The target, an AMP-binding enzyme C-terminal domain-containing protein from Actinomycetota: MAIVDRKKELYIVNGFNVSPAEVEALLLLEGSLAQAAVVGVPDPVSGEAGVAYVVPRPGTRADPEALRAWARANMSGYKVPRRMIVVDALPTNVNGKIDKLALRERLAHEG

The starting design, a 67-residue helical minibinder: SDADFERFKRQLRRVFRRARREGELSDDLAREIKRILKDYKAKAENMAEKEAASDFYEDLLDEFERQ

The site on the target combined exposed nonpolar side chains (F16, V45 and Y78), polar groups (N14, S76 and the backbone of G77 and Y78) and positively charged arginines (R68, R72 and R82). The starting binder met it mainly through helix 3, with some help from helix 2. All structures and effects on binding described here were computed, and none was tested by experiment. Each variant carried one swap in the binder and was compared with the baseline, the best design up to that point.

## Variant 1: K41R

The K41R variant was predicted to associate with the target about as readily as the starting design. Lysine 41, in helix 2, had donated a hydrogen bond to the backbone of target N14, and arginine made the same bond. Either long, positive side chain seemed able to do the job, and the baseline kept K41.

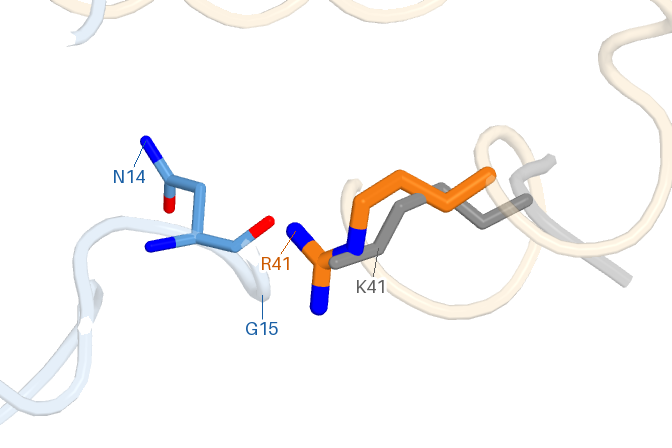
K41R beside target N14 and G15, with the old side chain in gray, the new one in orange and target residues in blue. Each close-up shows one of several predicted models, with close polar atoms joined by dashes; the description keeps to bonds found in a majority of the models.

## Variant 2: L61D

Bearing L61D, the binder was expected to bind less strongly. Leucine 61, in helix 3, had rested against target R82. Although aspartate can pair with arginine, this variant had no reliable placement on the target, which suggested that leucine's nonpolar surface was worth more here than an opposite charge. L61 stayed.

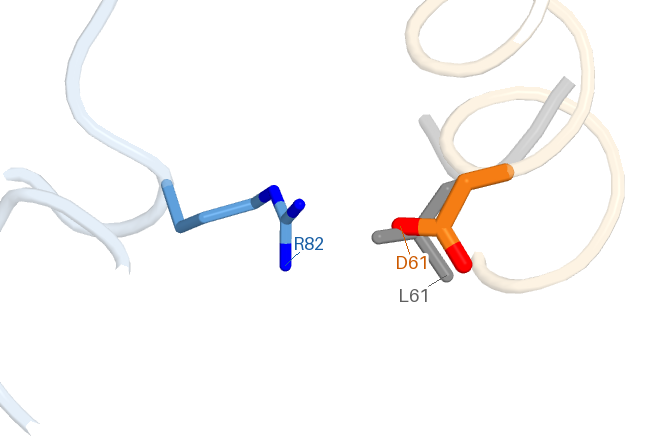
L61D beside target R82.

## Variant 3: S54E

Following S54E, predicted binding was weaker. Serine 54, in helix 3, had hydrogen-bonded to target N14 while fitting against both N14 and F16. The new complex was too uncertain for contacts to be assigned, but a larger, charged residue plausibly suited that close fit poorly. The swap was discarded.

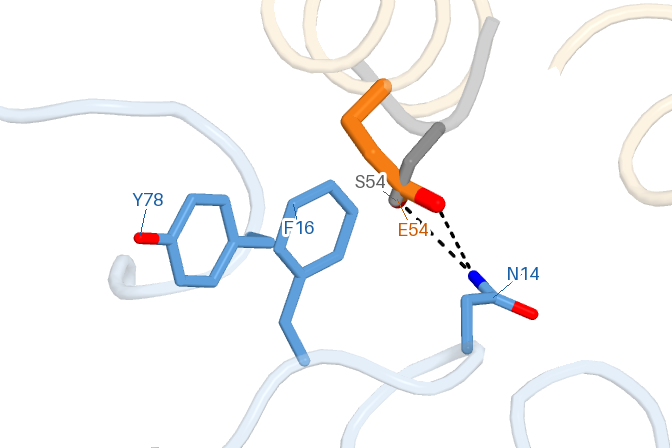
S54E with target N14, F16 and Y78.

## Variant 4: D55H

The computed verdict on D55H was far worse. Aspartate 55, in helix 3, had lain against target G77 and hydrogen-bonded to the backbone of G77 and Y78. A compact carboxylate is well suited to neighbouring backbone NH groups, and the bulkier histidine ring probably could not stand in for it. No dependable binding geometry emerged, and D55 remained.

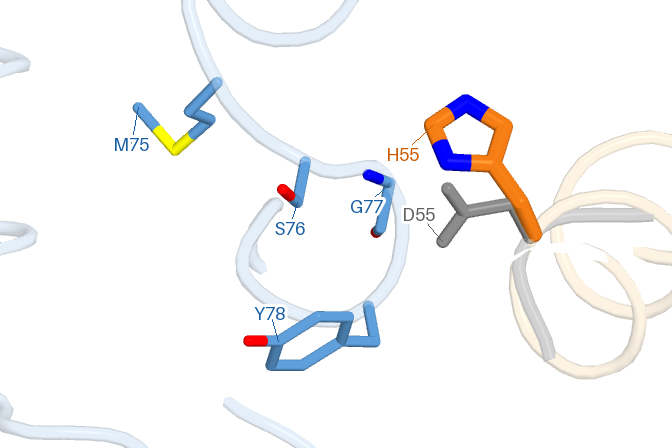
D55H, overlaid on the baseline's pose, with target M75, S76, G77 and Y78.

## Variant 5: Y57E

According to the model, Y57E sharply lowered affinity. Tyrosine 57, in helix 3, had covered target V45. Glutamate offered a charge in place of a broad ring, presumably a poor partner for valine, and the binder's position became uncertain. The baseline was unchanged.

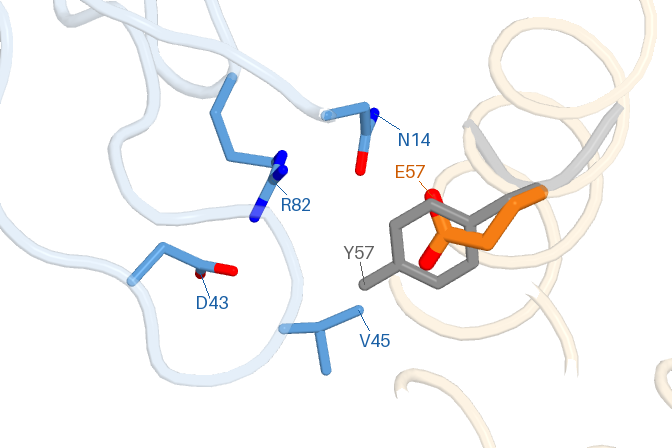
Y57E, overlaid on the baseline's pose, with target N14, D43, V45 and R82.

## Variant 6: Y57H

Modelled with the target, the Y57H variant appeared to be a much weaker binder. Histidine preserved a ring where tyrosine had met target V45, yet it too gave no convincing complex. A smaller, more polar ring was apparently insufficient, and Y57 was retained.

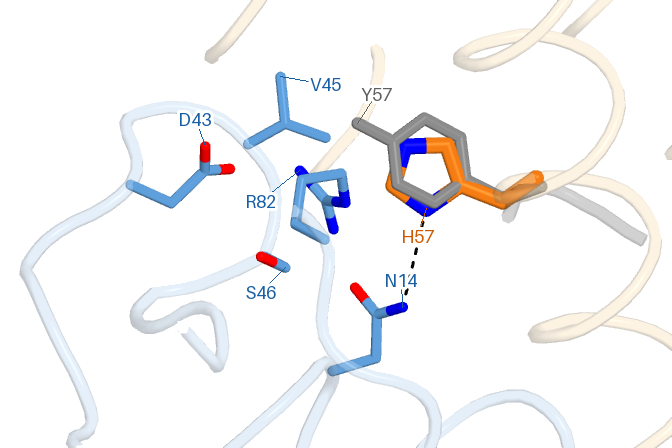
Y57H with target N14, D43, V45, S46 and R82.

## Variant 7: E58F

The E58F variant was predicted to associate more readily, and it became the baseline. Glutamate 58, in helix 3, had formed a hydrogen bond with target N14 and a salt bridge with target R82. Phenylalanine gave up both and nestled against target V13, Y78 and R82. Meanwhile, binder D62 and E65 gained salt bridges to R82, and binder D55 lost its packing against target G77.

A likely explanation was that the ring buried nonpolar surface that glutamate had left unused, while acidic residues farther along the helix took over the pairing with arginine.

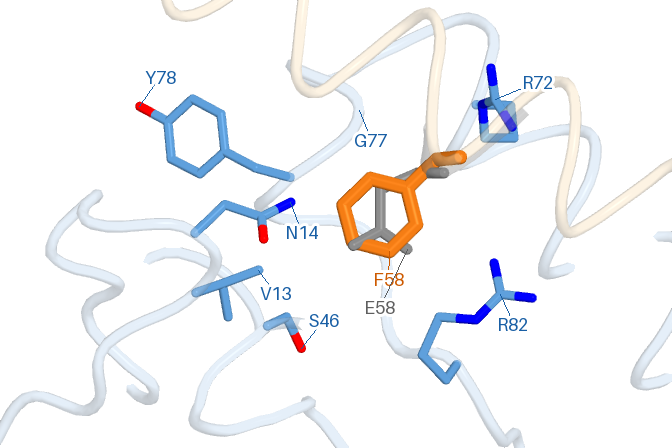
E58F among target residues including V13, N14, Y78 and R82.

## Variant 8: A30K

With A30K added, the binder was expected to bind far more strongly. Alanine 30, in helix 2, had touched only target P44, whereas lysine lay against both P44 and V45. No salt bridge appeared, so the benefit may have come from lysine's long hydrocarbon stem covering more of this nonpolar loop, although that modest addition did not fully explain so large a gain. The new baseline carried both A30K and E58F.

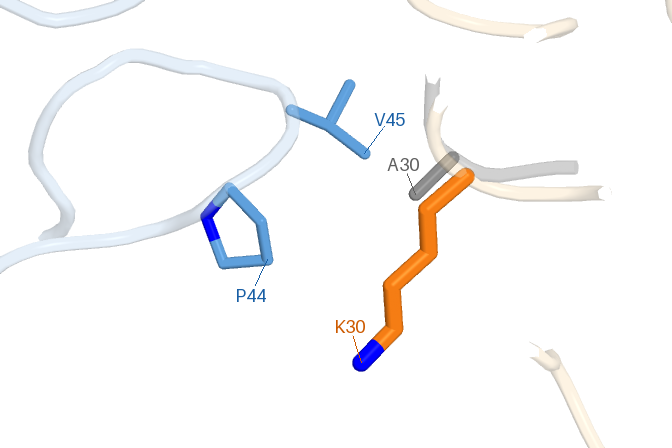
A30K beside target P44 and V45.

## Variant 9: E51I

After E51I, the binder bound more weakly in the model. Isoleucine at this helix 3 position maintained glutamate's packing against target F16 and Y78 but lost the hydrogen bond to target S76. Binder D55 gained a bond to the backbone of target Y78, evidently without making up the difference. The site seemed to favor a side chain with both a stem for packing and a polar tip, and E51 stayed.

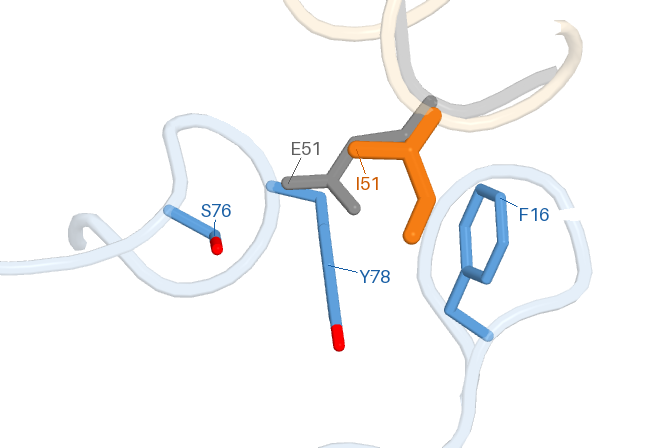
E51I with target F16, S76 and Y78.

## Variant 10: Y57M

In short, the prediction for Y57M was far worse. Methionine still reached target V45, but the surrounding contacts shifted. Binder K34 and L37 gained packing against target V45 and N14, respectively, while binder I33 lost target V45 and binder F58 lost target Y78. Together with the glutamate and histidine results, this suggested that tyrosine's large, rigid ring helped seat the binder. The swap was not kept.

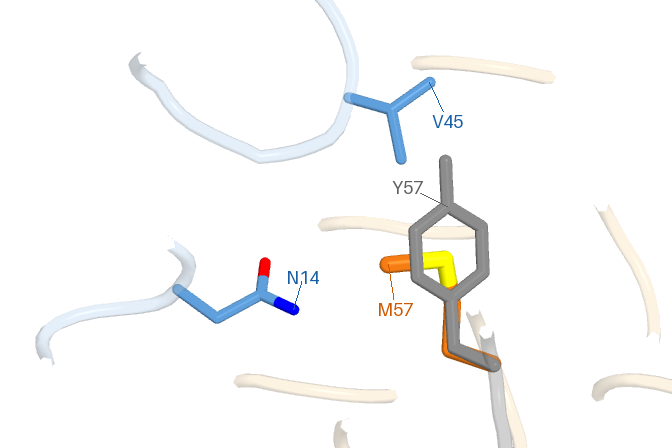
Y57M beside target N14 and V45.

## Variant 11: L61Q

The model indicated that L61Q greatly reduced affinity. Glutamine lay against target R82 as leucine had, so the contacts alone did not explain the loss. As with aspartate, a polar group may have been costly in a place suited to hydrocarbon. The baseline kept L61.

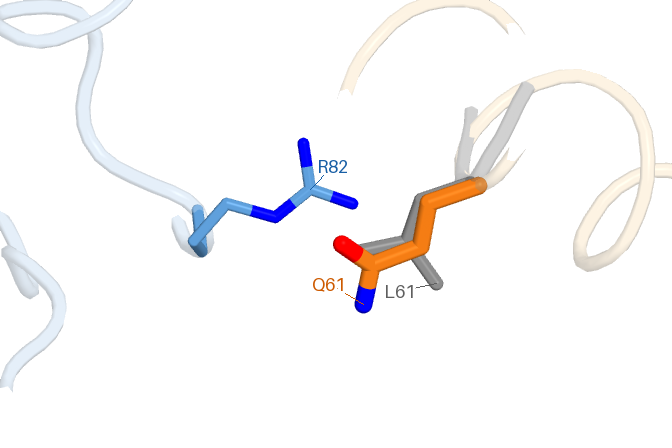
L61Q beside target R82.

## Variant 12: M47R

In the modelled complex, the M47R variant seemed little different as a binder. Arginine preserved the contact that this helix 3 methionine had made with target F16 and added a hydrogen bond to target Y78. The extra bond brought no clear benefit, perhaps because it merely replaced bonds to water. M47 remained.

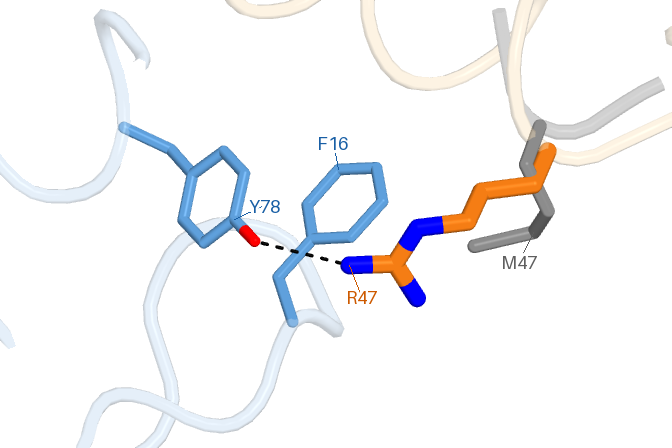
M47R with target F16 and Y78.

## Variant 13: E22D

The E22D variant was predicted to associate about as readily as the baseline. Neither acidic side chain made a lasting contact with the target from this position in helix 1, so shortening it presumably mattered little. The swap was not carried forward.

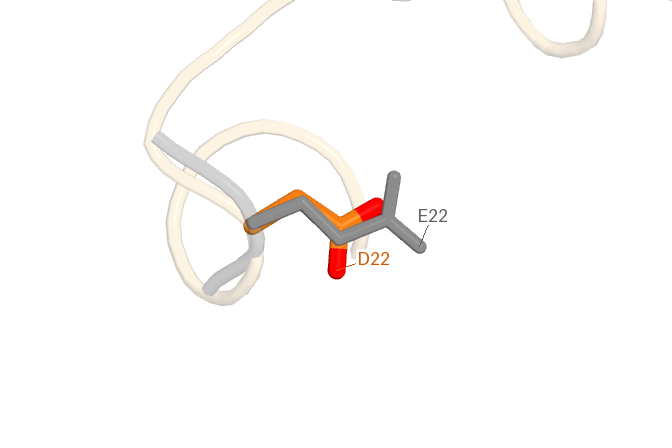
E22D, with no target residue near enough to be shown.

## Variant 14: L37I

Carrying L37I, the binder was expected to bind less strongly. Both leucine and isoleucine only grazed target N14 and V45 from helix 2, but binder F58 lost its contact with target Y78. Isoleucine branches closer to the backbone and may have altered how the helices sat together. L37 was retained.

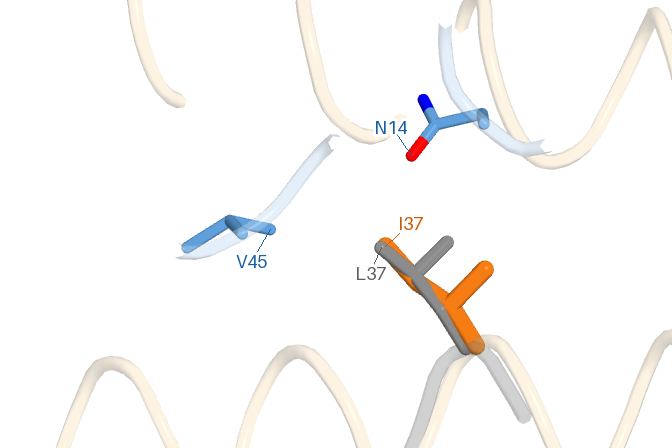
L37I near target N14 and V45.

## Variant 15: D59R

Following D59R, predicted binding was about as strong as before. Aspartate 59, in helix 3, had formed a salt bridge with target R72, whereas arginine found no steady partner. Binder R66 also came near the like charge of R72. Tolerance of both changes suggested that this bridge contributed little, though with nothing gained the baseline kept D59.

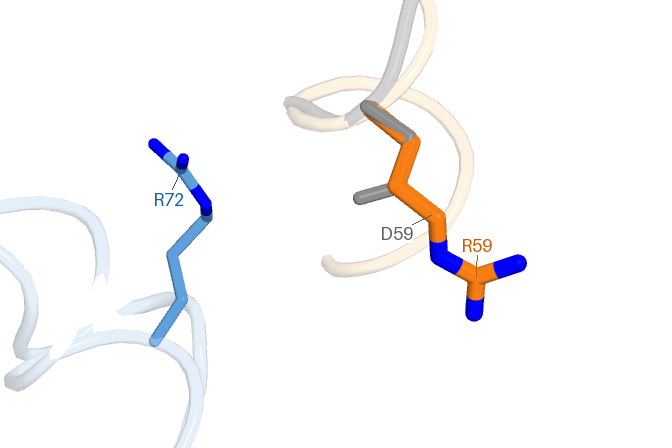
D59R near target R72.

## Variant 16: F58E

The computed result for F58E, which restored the starting residue, was far worse. Glutamate recovered its hydrogen bond to target N14 and its salt bridge to target R82. However, the ring's packing against target V13, Y78 and R82 disappeared, as did the bridges from binder D62 and E65 to R82. The reversal supported the value of F58 with K30 present, and F58 stayed.

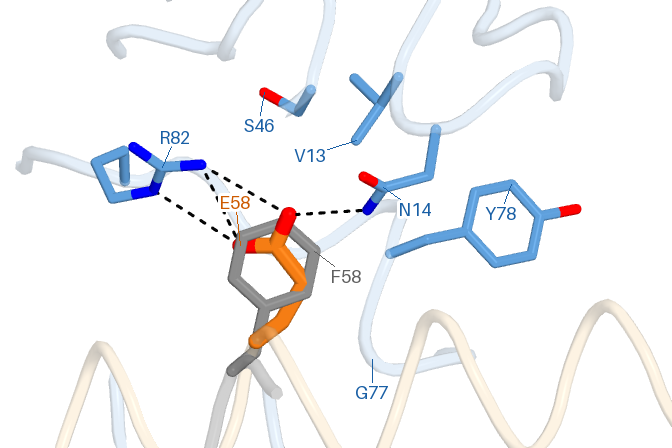
F58E among target residues including V13, N14, Y78 and R82.

## Variant 17: F58Y

By the model's estimate, F58Y left affinity about the same. Tyrosine still lay against target Y78 and R82, exchanged V13 for G77, and hydrogen-bonded to target N14. Binder D55 gained a backbone hydrogen bond with target R72, while binder S54 lost its packing against N14. Either aromatic ring appeared to serve, and the baseline kept phenylalanine.

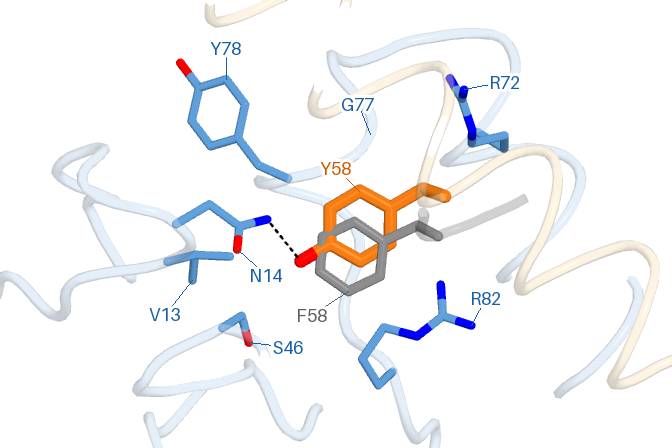
F58Y among target residues including V13, N14, G77, Y78 and R82.

## Variant 18: L61F

Modelled with the target, the L61F variant looked like a far weaker binder. Where leucine had fitted against target R82, phenylalanine yielded no trustworthy arrangement. Since both polar replacements had also fared poorly, the position seemed to require leucine's size and shape as well as its nonpolar character. The swap was discarded.

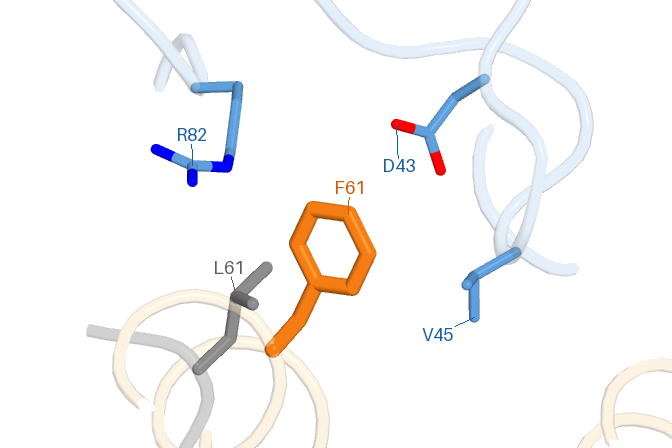
L61F with target D43, V45 and R82.

## The resulting design and the target's preferences

The best design carried A30K and E58F and was predicted to bind far better than the start: SDADFERFKRQLRRVFRRARREGELSDDLKREIKRILKDYKAKAENMAEKEAASDFYFDLLDEFERQ

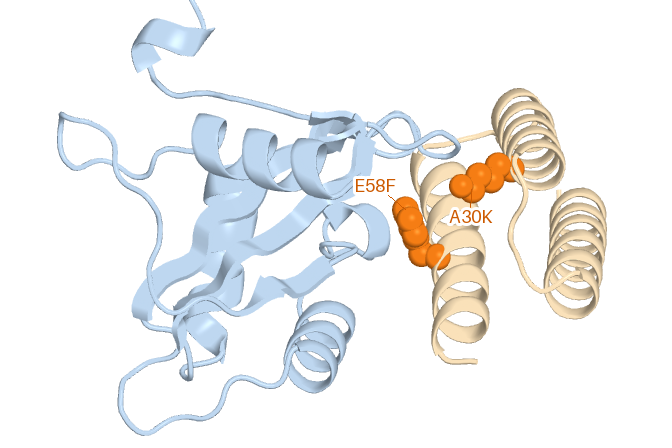
The whole final complex, with the target in pale blue, the binder in pale orange and the side chains introduced by A30K and E58F as orange spheres.

The predictions favored a binder whose helix 3 presented well-fitted aromatic and nonpolar side chains: tyrosine at 57 against target V45, phenylalanine or tyrosine at 58 against target Y78 and R82, and leucine at 61 against R82. On helix 2, they favored lysine over alanine at 30, reaching across target P44 and V45, and leucine over isoleucine at 37. The preferred polar residues were a small serine at 54 for target N14, glutamate at 51 for target S76, and aspartate at 55, although D55 was not among the final design's steady contacts. Binder D62 and E65 paired with the target's arginines but were never varied.

Binder positions 22, 41, 47 and 59 each tolerated the one alternative tried. The swaps to avoid, as far as the predictions went, were those that removed the tyrosine at 57, returned glutamate to 58, made 61 polar or bulkier, enlarged 54 or 55, or took the polar tip from 51.